# Reading an antibody interface on Enterococcus TdcF

The surface this antibody Fv covers on the Enterococcus TdcF protein is made of helices and the loops beside them. The heavy chain lies mainly across the helices, where charged side chains mingle with hydrophobic ones, and the light chain reaches mostly toward the loops. Every structure and every shift in binding described here comes from computation, with no measurement to confirm it.

Target sequence: MSDKLVQPVGPYSLVRRAGSLLFVSGQLGIDPQTNQLVGGVEKQLSLAIQNVQRILASEGAALSDVVKTTVLLADMDDFKTVNDLYAIYFKEPYPARSTYAVKTLPLHARVEIEVIAQCNE

Starting design: VH: QVQLQESGPGLVKPSQTLSLSCTVSGGSISERGNLWSWIRQYPGKGLEWIGYILSDGSTKYNPSLKSRITISQHTSENQFSLKLNSVTVADTAVYYCAREELTIDTDHGIDIWGQGTMVTVSS VL: QSVLTQPPSASGSPGQSVTISCTGTSSDDEGYAYVSWYQHHPGKAPKLIISENNIRLSGVPDRFSGSKSGNTASLTVSGLQAEDEAEYYCSSSDNDGNEVFGGGTKLTVL

Modelled complex:
């Protein structure tokens, strides 16, 4: 059951707590076992959100605690597909969301997601 | 359990359009997180992925076939279909419909396959 | 486009172990993080036996195992039995999201 986290490759934290908020670094569809990117935007989104979930779990939080998402795309043509699959993972009340395309993403990924969660204990 | 069954003509003439349907039972074509796929196997050769469709109608096609492929969903019949235009003898194969599920709690891979249908392209 | 290379054949006697390789020939940036393995008996549909490099699907005997190191995935069948005679395919998604199958390995049980 070990849910290995993808470790930072530079000067940043996977997650930082500020008061009741958790700020999660942008996650890619990287398999933590192989450190390799999975193929395609659909599988990358699934694995990126799974990586977010593992990070949140390490802080005692869940996807249902997410209040803000930022979804970065390599190509806005992927928006409809990403939006459809996103609805599997995030339910009402939905996080606030920004979605936009960028020139490139790390490892030439197709999607990156960062989140802010509220952990009210 | 989700089950898949291919249907369509077993013989198609060159230059015509190959049309196949896949009937989904025990589940819904409209349920999110499924890649409803077509794969074929040439006689005496390996498997080739043709493409897939998602519940929202989005498709992804094998680039080598993209100009000839249309995959569509038919929600009222709980089916998805393959059309392959301008067929030649090289398109003779066993055609499979299949499913891959992308939810967080499932293992990735094409876990459900139809039994396959042989399509011969001949005059 | 990315290619997954498998040996065309493999063989072993009952009770032996056989390992089938699946090697990506594209650059490290081209995907292949998750390799799946399919068993294909003549006249039947392919059956997914290993997902995500090493996860055995329900109902698959524990004598089947998968692993991955770098760009090479391996399927090992231990305690070989007659019913294991089949074609075995690896697959993965390439960087553009296209599903890619290896050429297949015909496993013969002697």
């Amino acid at each position: 059951m070990s849910d290995k986290l993808v470790q930072p490759v530079g000067p940043y934290s996977l997650v930082r707590r500020a008061g009741s908020l958790l700020f999660v670094s942008g996650q890619l569809g990287i398999d933590p076992q192989t450190n390799q990117l999975v193929g395609g935007v659909e599988k990358q989104l699934s694995l990126a959100i799974q990586n977010v979930q593992r990070i949140l779990a390490s802080e005692g939080a869940a996807l249902s605690d997410v209040v803000k998402t930022t979804v970065l795309l390599a190509d806005m043509d992927d928006f409809k597909t990403v939006n459809d699959l996103y609805a599997i993972y995030f339910k009402e009340p939905y996080p606030a969301r920004s979605t936009y395309a960028v020139k490139t993403l790390p490892l030439h990924a197709r999607v990156e997601i960062e989140v802010i969660a509220q952990c009210n204990e | 359990q989700v089950q898949l069954q291919e249907s369509g003509p077993g013989l198609v003439k060159p230059s015509q359009t190959l049309s196949l349907s896949c009937t989904v039972s025990g589940g819904s074509i409209s349920e999110r997180g499924n890649l409803w796929s077509w794969i074929r196997q040439y006689p005496g050769k390996g498997l080739e992925w043709i493409g897939y469709i998602l519940s929202d109608g989005s498709t992804k096609y094998n680039p080598s076939l993209k100009s000839r492929i249309t995959i569509s969903q038919h929600t009222s019949e709980n089916q998805f279909s393959l059309k392959l235009n301008s067929v030649t003898v090289a398109d003779t194969a066993v055609y499979y419909c299949a499913r891959e599920e992308l939810t967080i709690d499932t293992d990735h891979g094409i876990d459900i396959w139809g039994q396959g249908t042989m399509v011969t392209v001949s005059s | 486009q990315s290619v997954l290379t498998q040996p065309p054949s493999a063989s072993g006697s009952p009770g032996q172990s056989v390992t089938i390789s699946c090697t990506g020939t594209s650059s490290d940036d081209e995907g292949y993080a998750y390799v799946s393995w399919y068993q294909h008996h003549p006249g039947k549909a392919p059956k997914l036996i290993i997902s995500e490099n090493n996860i055995r699907l329900s109902g698959v005997p524990d004598r089947f195992s998968g692993s991955k190191s770098g760009n090479t995935a391996s399927l090992t069948v231990s305690g070989l039995q007659a019913e294991d005679e089949a074609e075995y395919y690896c697959s993965s998604s390439d960087n553009d999201g296209n599903e890619v199958f290896g050429g297949g390995t015909k496993l013969t049980v002697l």

The prefixes H: and L: mark the antibody's heavy and light chains, and unprefixed residues belong to the target. Numbering is sequential along each chain. Each design is compared with the working design, the best so far.

## H:Arg32Ser, H:Gly33Leu and L:Gly97Ala

Which direction does binding move with H:arginine 32 to serine, H:glycine 33 to leucine and L:glycine 97 to alanine? Downward, by prediction, so the starting design stays.

In CDR-H1, serine gives up arginine's salt bridge to Asp84 and its contacts with Ala87 and Ile88. H:Leu33 settles against Leu85 and Ile88, but nearby H:Leu54 loses Leu85. L:Ala97 only grazes the target. The missing arginine is a plausible cause, though no substitution is isolated.

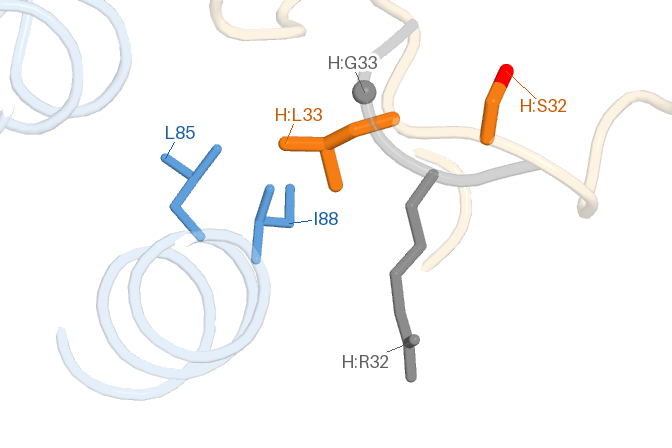
H:Arg32Ser and H:Gly33Leu near Leu85 and Ile88, with the old binder overlaid on the new pose, old side chains gray, new ones orange and target residues blue. In every panel, a dashed line is a polar contact in that particular model; the text counts only contacts that most of the models share.

## H:Asp56Gly, H:Lys60Arg and L:Glu30Gly

What happens to binding with H:aspartate 56 to glycine, H:lysine 60 to arginine and L:glutamate 30 to glycine? It is predicted to improve, and this becomes the working design.

H:Asp56, in CDR-H2, holds a negative charge close to Asp84. Glycine removes that likely repulsion and keeps the backbone hydrogen bond to Lys80. H:Arg60 forms a salt bridge with Glu42, which lysine hardly reaches, while L:Gly30 merely brushes Leu37. The credit belongs to the set.

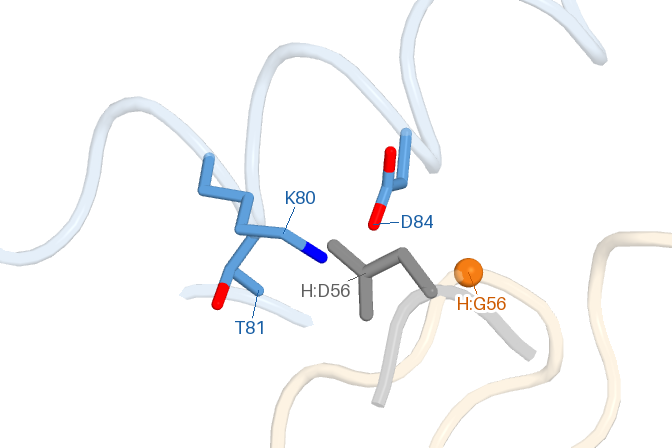
H:Asp56Gly beside Lys80, Thr81 and Asp84.

## L:Tyr34Ile

Does L:tyrosine 34 to isoleucine leave affinity intact? Yes, predicted affinity is about the same, and tyrosine stays.

This CDR-L1 tyrosine hydrogen-bonds to Asp31 and rests against Val38 and Leu47. Isoleucine loses the bond and Leu47 but still touches Asp31 and Val38, which apparently suffices.

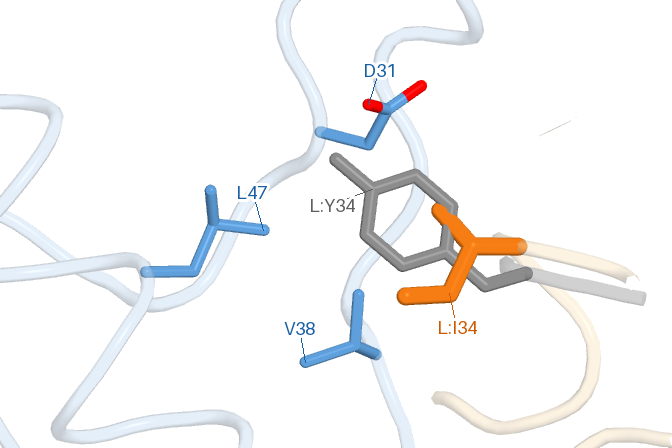
L:Tyr34Ile with Asp31, Val38 and Leu47.

## H:His108Phe

Does H:histidine 108 to phenylalanine disrupt association? No, modelled association is promoted, and phenylalanine joins the working design.

In CDR-H3, histidine lies against Lys43, and phenylalanine extends that contact to Ser46. A nonpolar ring probably suits the hydrocarbon stretch of the lysine side chain better. The gain comes despite H:Ile104 losing a backbone hydrogen bond to Gln50.

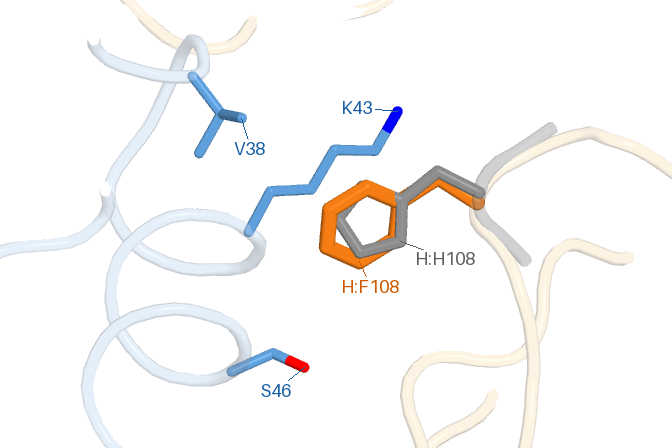
H:His108Phe with Val38, Lys43 and Ser46.

## H:Gly33Asp

What verdict would you give H:glycine 33 to aspartate? Unfavourable: computed binding goes down, and glycine stays.

Glycine sits just within reach of Leu85 and Ile88. Aspartate brings a charge against hydrophobic Ile88, while H:Arg32 loses its salt bridge and H:Gly56 its backbone hydrogen bond to Asp84. New polar contacts elsewhere evidently fail to compensate.

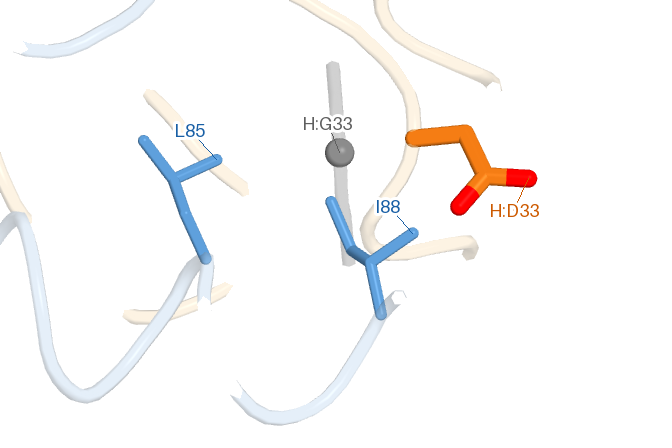
H:Gly33Asp beside Leu85 and Ile88.

## H:Gly33Phe and L:Gly31Asn

Which way does binding move with H:glycine 33 to phenylalanine and L:glycine 31 to asparagine? Downward in the prediction, so neither is kept.

Phenylalanine meets Ile88, but the same links to Asp84 vanish, and H:Arg32 also leaves Ala87. L:Asn31 only skims Leu37. Charged or hydrophobic, a side chain at H:33 may crowd its neighbours, although here the asparagine could share the blame.

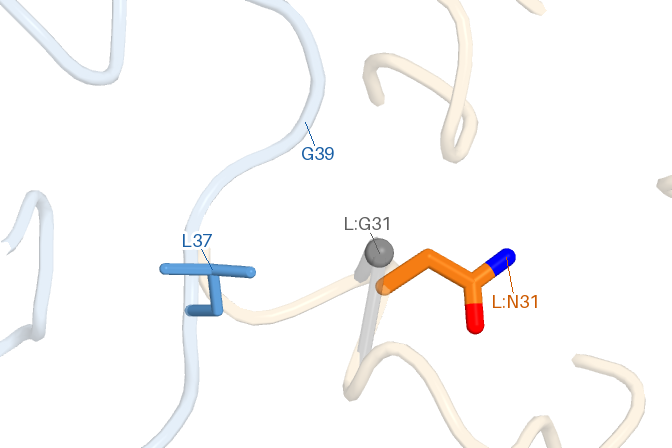
L:Gly31Asn near Leu37 and Gly39.

## L:Gly31Ser

What happens when the binder carries L:glycine 31 to serine? Predicted binding stays level, and the working design is unchanged.

Glycine grazes Leu37 and Gly39, and serine only Leu37. There seems to be room for a small side chain, but little for it to hold.

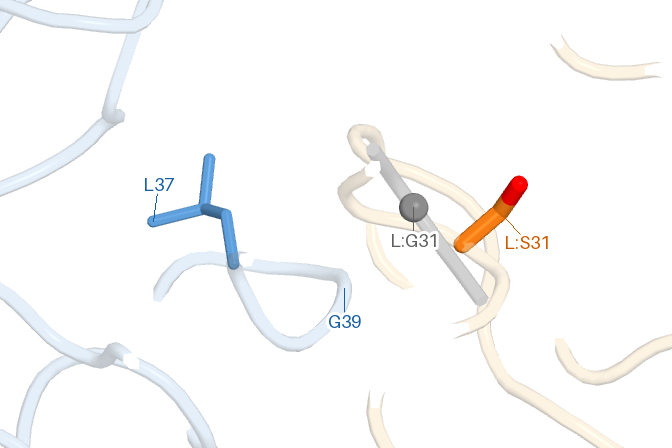
L:Gly31Ser near Leu37 and Gly39.

## H:Arg60Leu

Does affinity survive H:arginine 60 to leucine? Yes, it is expected to hold, though arginine remains in the working design.

Leucine loses the salt bridge to Glu42 and finds no stable partner, while L:Asp96 gains a backbone hydrogen bond to Arg110. The bridge looks dispensable, which cautions against crediting it for the earlier gain.

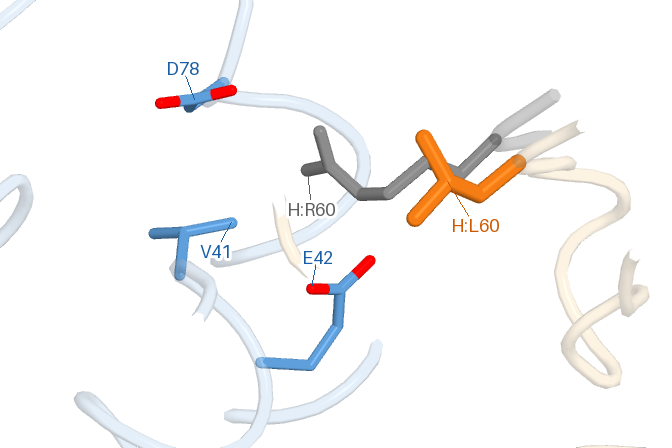
H:Arg60Leu with Val41, Glu42 and Asp78.

## H:Gly56Arg and H:Asp107Pro

Do H:glycine 56 to arginine and H:aspartate 107 to proline disrupt association? No, they are predicted to promote it, and both are carried forward.

Arginine keeps the backbone hydrogen bonds to Lys80 and Asp84 and lays its side chain against Asp84. Positive charge should suit that acidic neighbour, although no salt bridge appears. Neither residue at H:107 makes lasting contact, but proline might stiffen CDR-H3, so either substitution could be responsible.

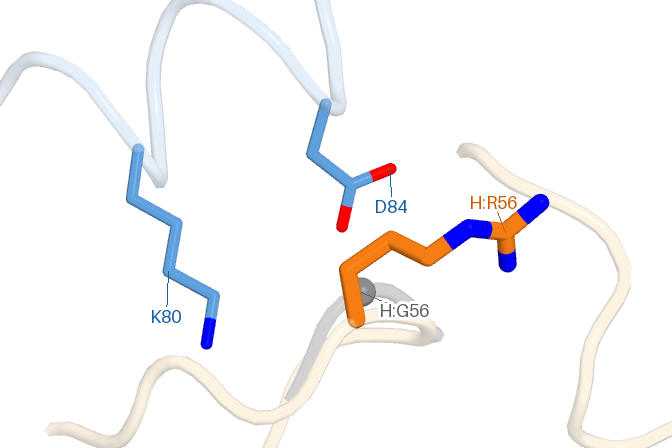
H:Gly56Arg beside Lys80 and Asp84.

## H:Ser58Arg and L:Tyr34Arg

How would you judge H:serine 58 to arginine with L:tyrosine 34 to arginine? Unfavourably: modelled binding falls, and both are dropped.

L:Arg34 keeps tyrosine's partners and forms a salt bridge with Asp31. H:Arg58 abandons serine's hydrogen bond to Thr81 for the backbone of Asp77, while H:Ser55 loses its bond to Asp84 and H:Arg56 its backbone bonds. The cost may lie in that disturbed CDR-H2, or in placing charge beside Val38 and Leu47.

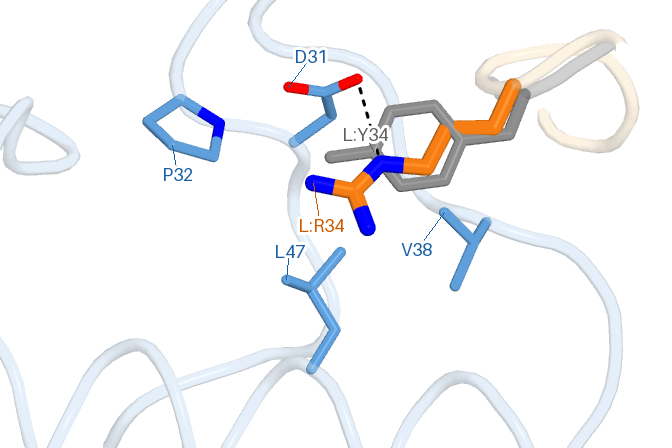
L:Tyr34Arg with Asp31, Pro32, Val38 and Leu47.

## L:Gly97Tyr

Where does binding go with L:glycine 97 to tyrosine? Nowhere; the prediction stays flat, and glycine is retained.

This CDR-L3 glycine skims Gly39 and Gly40, whereas tyrosine finds no lasting contact. Changes nearby seem to cancel: L:Ser93, for example, trades its hydrogen bond to Lys43 for one to the Gly39 backbone.

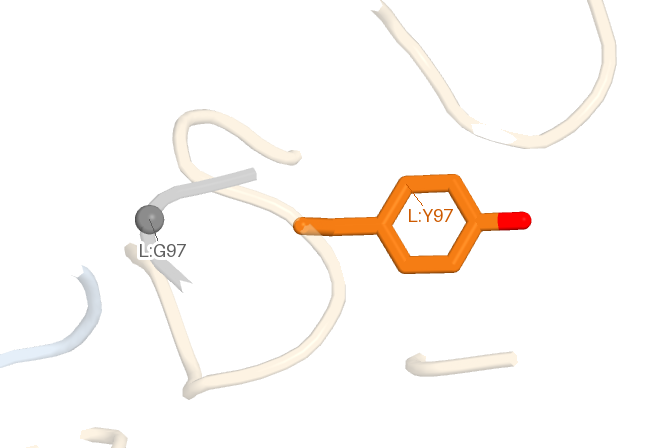
L:Gly97Tyr, with the old binder overlaid on the new pose and no target residue close enough to draw.

## L:Val35Ile

What becomes of binding with L:valine 35 to isoleucine? It probably stays level, by computation, so valine stays.

Neither side chain engages the target steadily, and the added carbon changes no contacts.

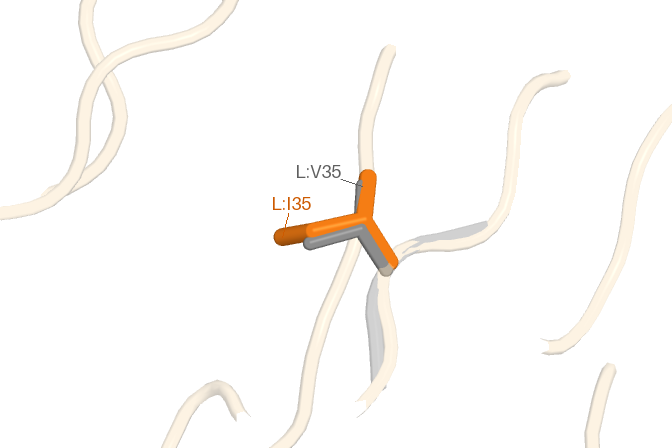
L:Val35Ile, with no target residue close enough to draw.

## H:Glu100Trp

Does H:glutamate 100 to tryptophan leave affinity intact? No, predicted affinity drops, and glutamate is kept.

This CDR-H3 glutamate forms a salt bridge with Lys43. Tryptophan touches the lysine but cannot balance its charge. H:Phe108 also shifts from Ser46 toward Val38, and L:Gly31 loses a backbone hydrogen bond to Leu37, so bulk may contribute too.

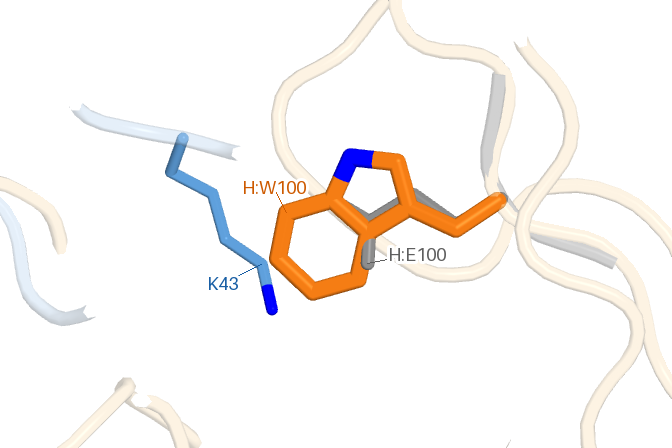
H:Glu100Trp beside Lys43.

## L:Asp96Ser

Does L:aspartate 96 to serine disrupt association? No, computed association is essentially unaffected, and the working design stands.

Aspartate has only glancing contact with Gly40 and Arg110, and serine only with Gly40. With no established salt bridge, removing the charge apparently costs little.

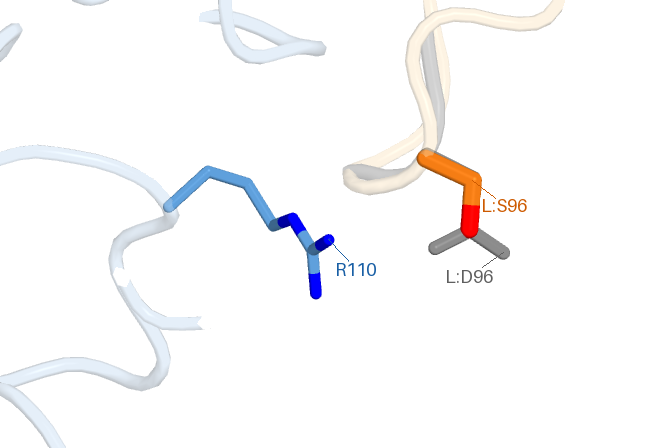
L:Asp96Ser near Arg110.

## H:Ser58Gln, L:Asp28Ser and L:Ile55Trp

What verdict fits H:serine 58 to glutamine, L:aspartate 28 to serine and L:isoleucine 55 to tryptophan? Neutral: predicted binding is flat, and none is adopted.

Glutamine leans on Lys80 and Thr81 without serine's hydrogen bond, and H:Arg56 again loses its backbone bonds. L:Ser28 grazes the target's His108, as aspartate does, while L:Trp55 reaches Met1. Gains may offset losses, or those bonds may be individually modest.

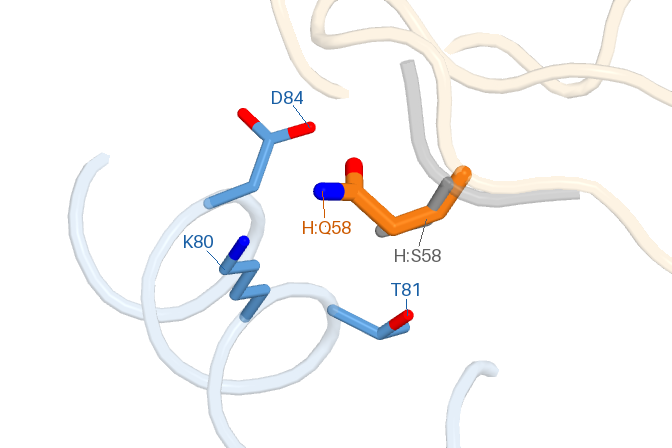
H:Ser58Gln with Lys80, Thr81 and Asp84.

## What TdcF wants from a binder

The best design carries H:Arg56, H:Arg60, H:Pro107, H:Phe108 and L:Gly30. It is predicted to bind far better than the start, with a confidently modelled interface.

Final design: VH: QVQLQESGPGLVKPSQTLSLSCTVSGGSISERGNLWSWIRQYPGKGLEWIGYILSRGSTRYNPSLKSRITISQHTSENQFSLKLNSVTVADTAVYYCAREELTIDTPFGIDIWGQGTMVTVSS VL: QSVLTQPPSASGSPGQSVTISCTGTSSDDGGYAYVSWYQHHPGKAPKLIISENNIRLSGVPDRFSGSKSGNTASLTVSGLQAEDEAEYYCSSSDNDGNEVFGGGTKLTVL

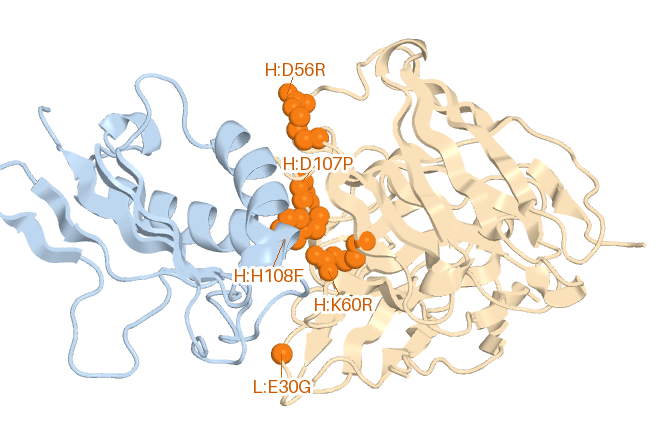
The final complex, with the target pale blue, the binder pale orange and side chains that differ from the start as orange spheres.

The predictions favour matching the charges at Lys43 and Asp84. Around Lys43, keep acidic H:Glu100 and the nonpolar ring of H:Phe108, each supported by a single substitution. L:Glu99 also pairs with that lysine. Around Asp84, they favour H:Arg32 and glycine or arginine over aspartate at H:56, though that evidence comes from combined changes.

Hydrophobic H:Leu54, H:Leu102 and H:Ile104 cover Leu85 and Tyr89 between them, but are never varied. L:34 accepts tyrosine or isoleucine against Val38, while H:60, L:96 and L:97 tolerate the replacements tried singly.

The predictions argue against adding a side chain at H:33, trading the H:100 charge for bulk, or placing arginines at H:58 and L:34 together.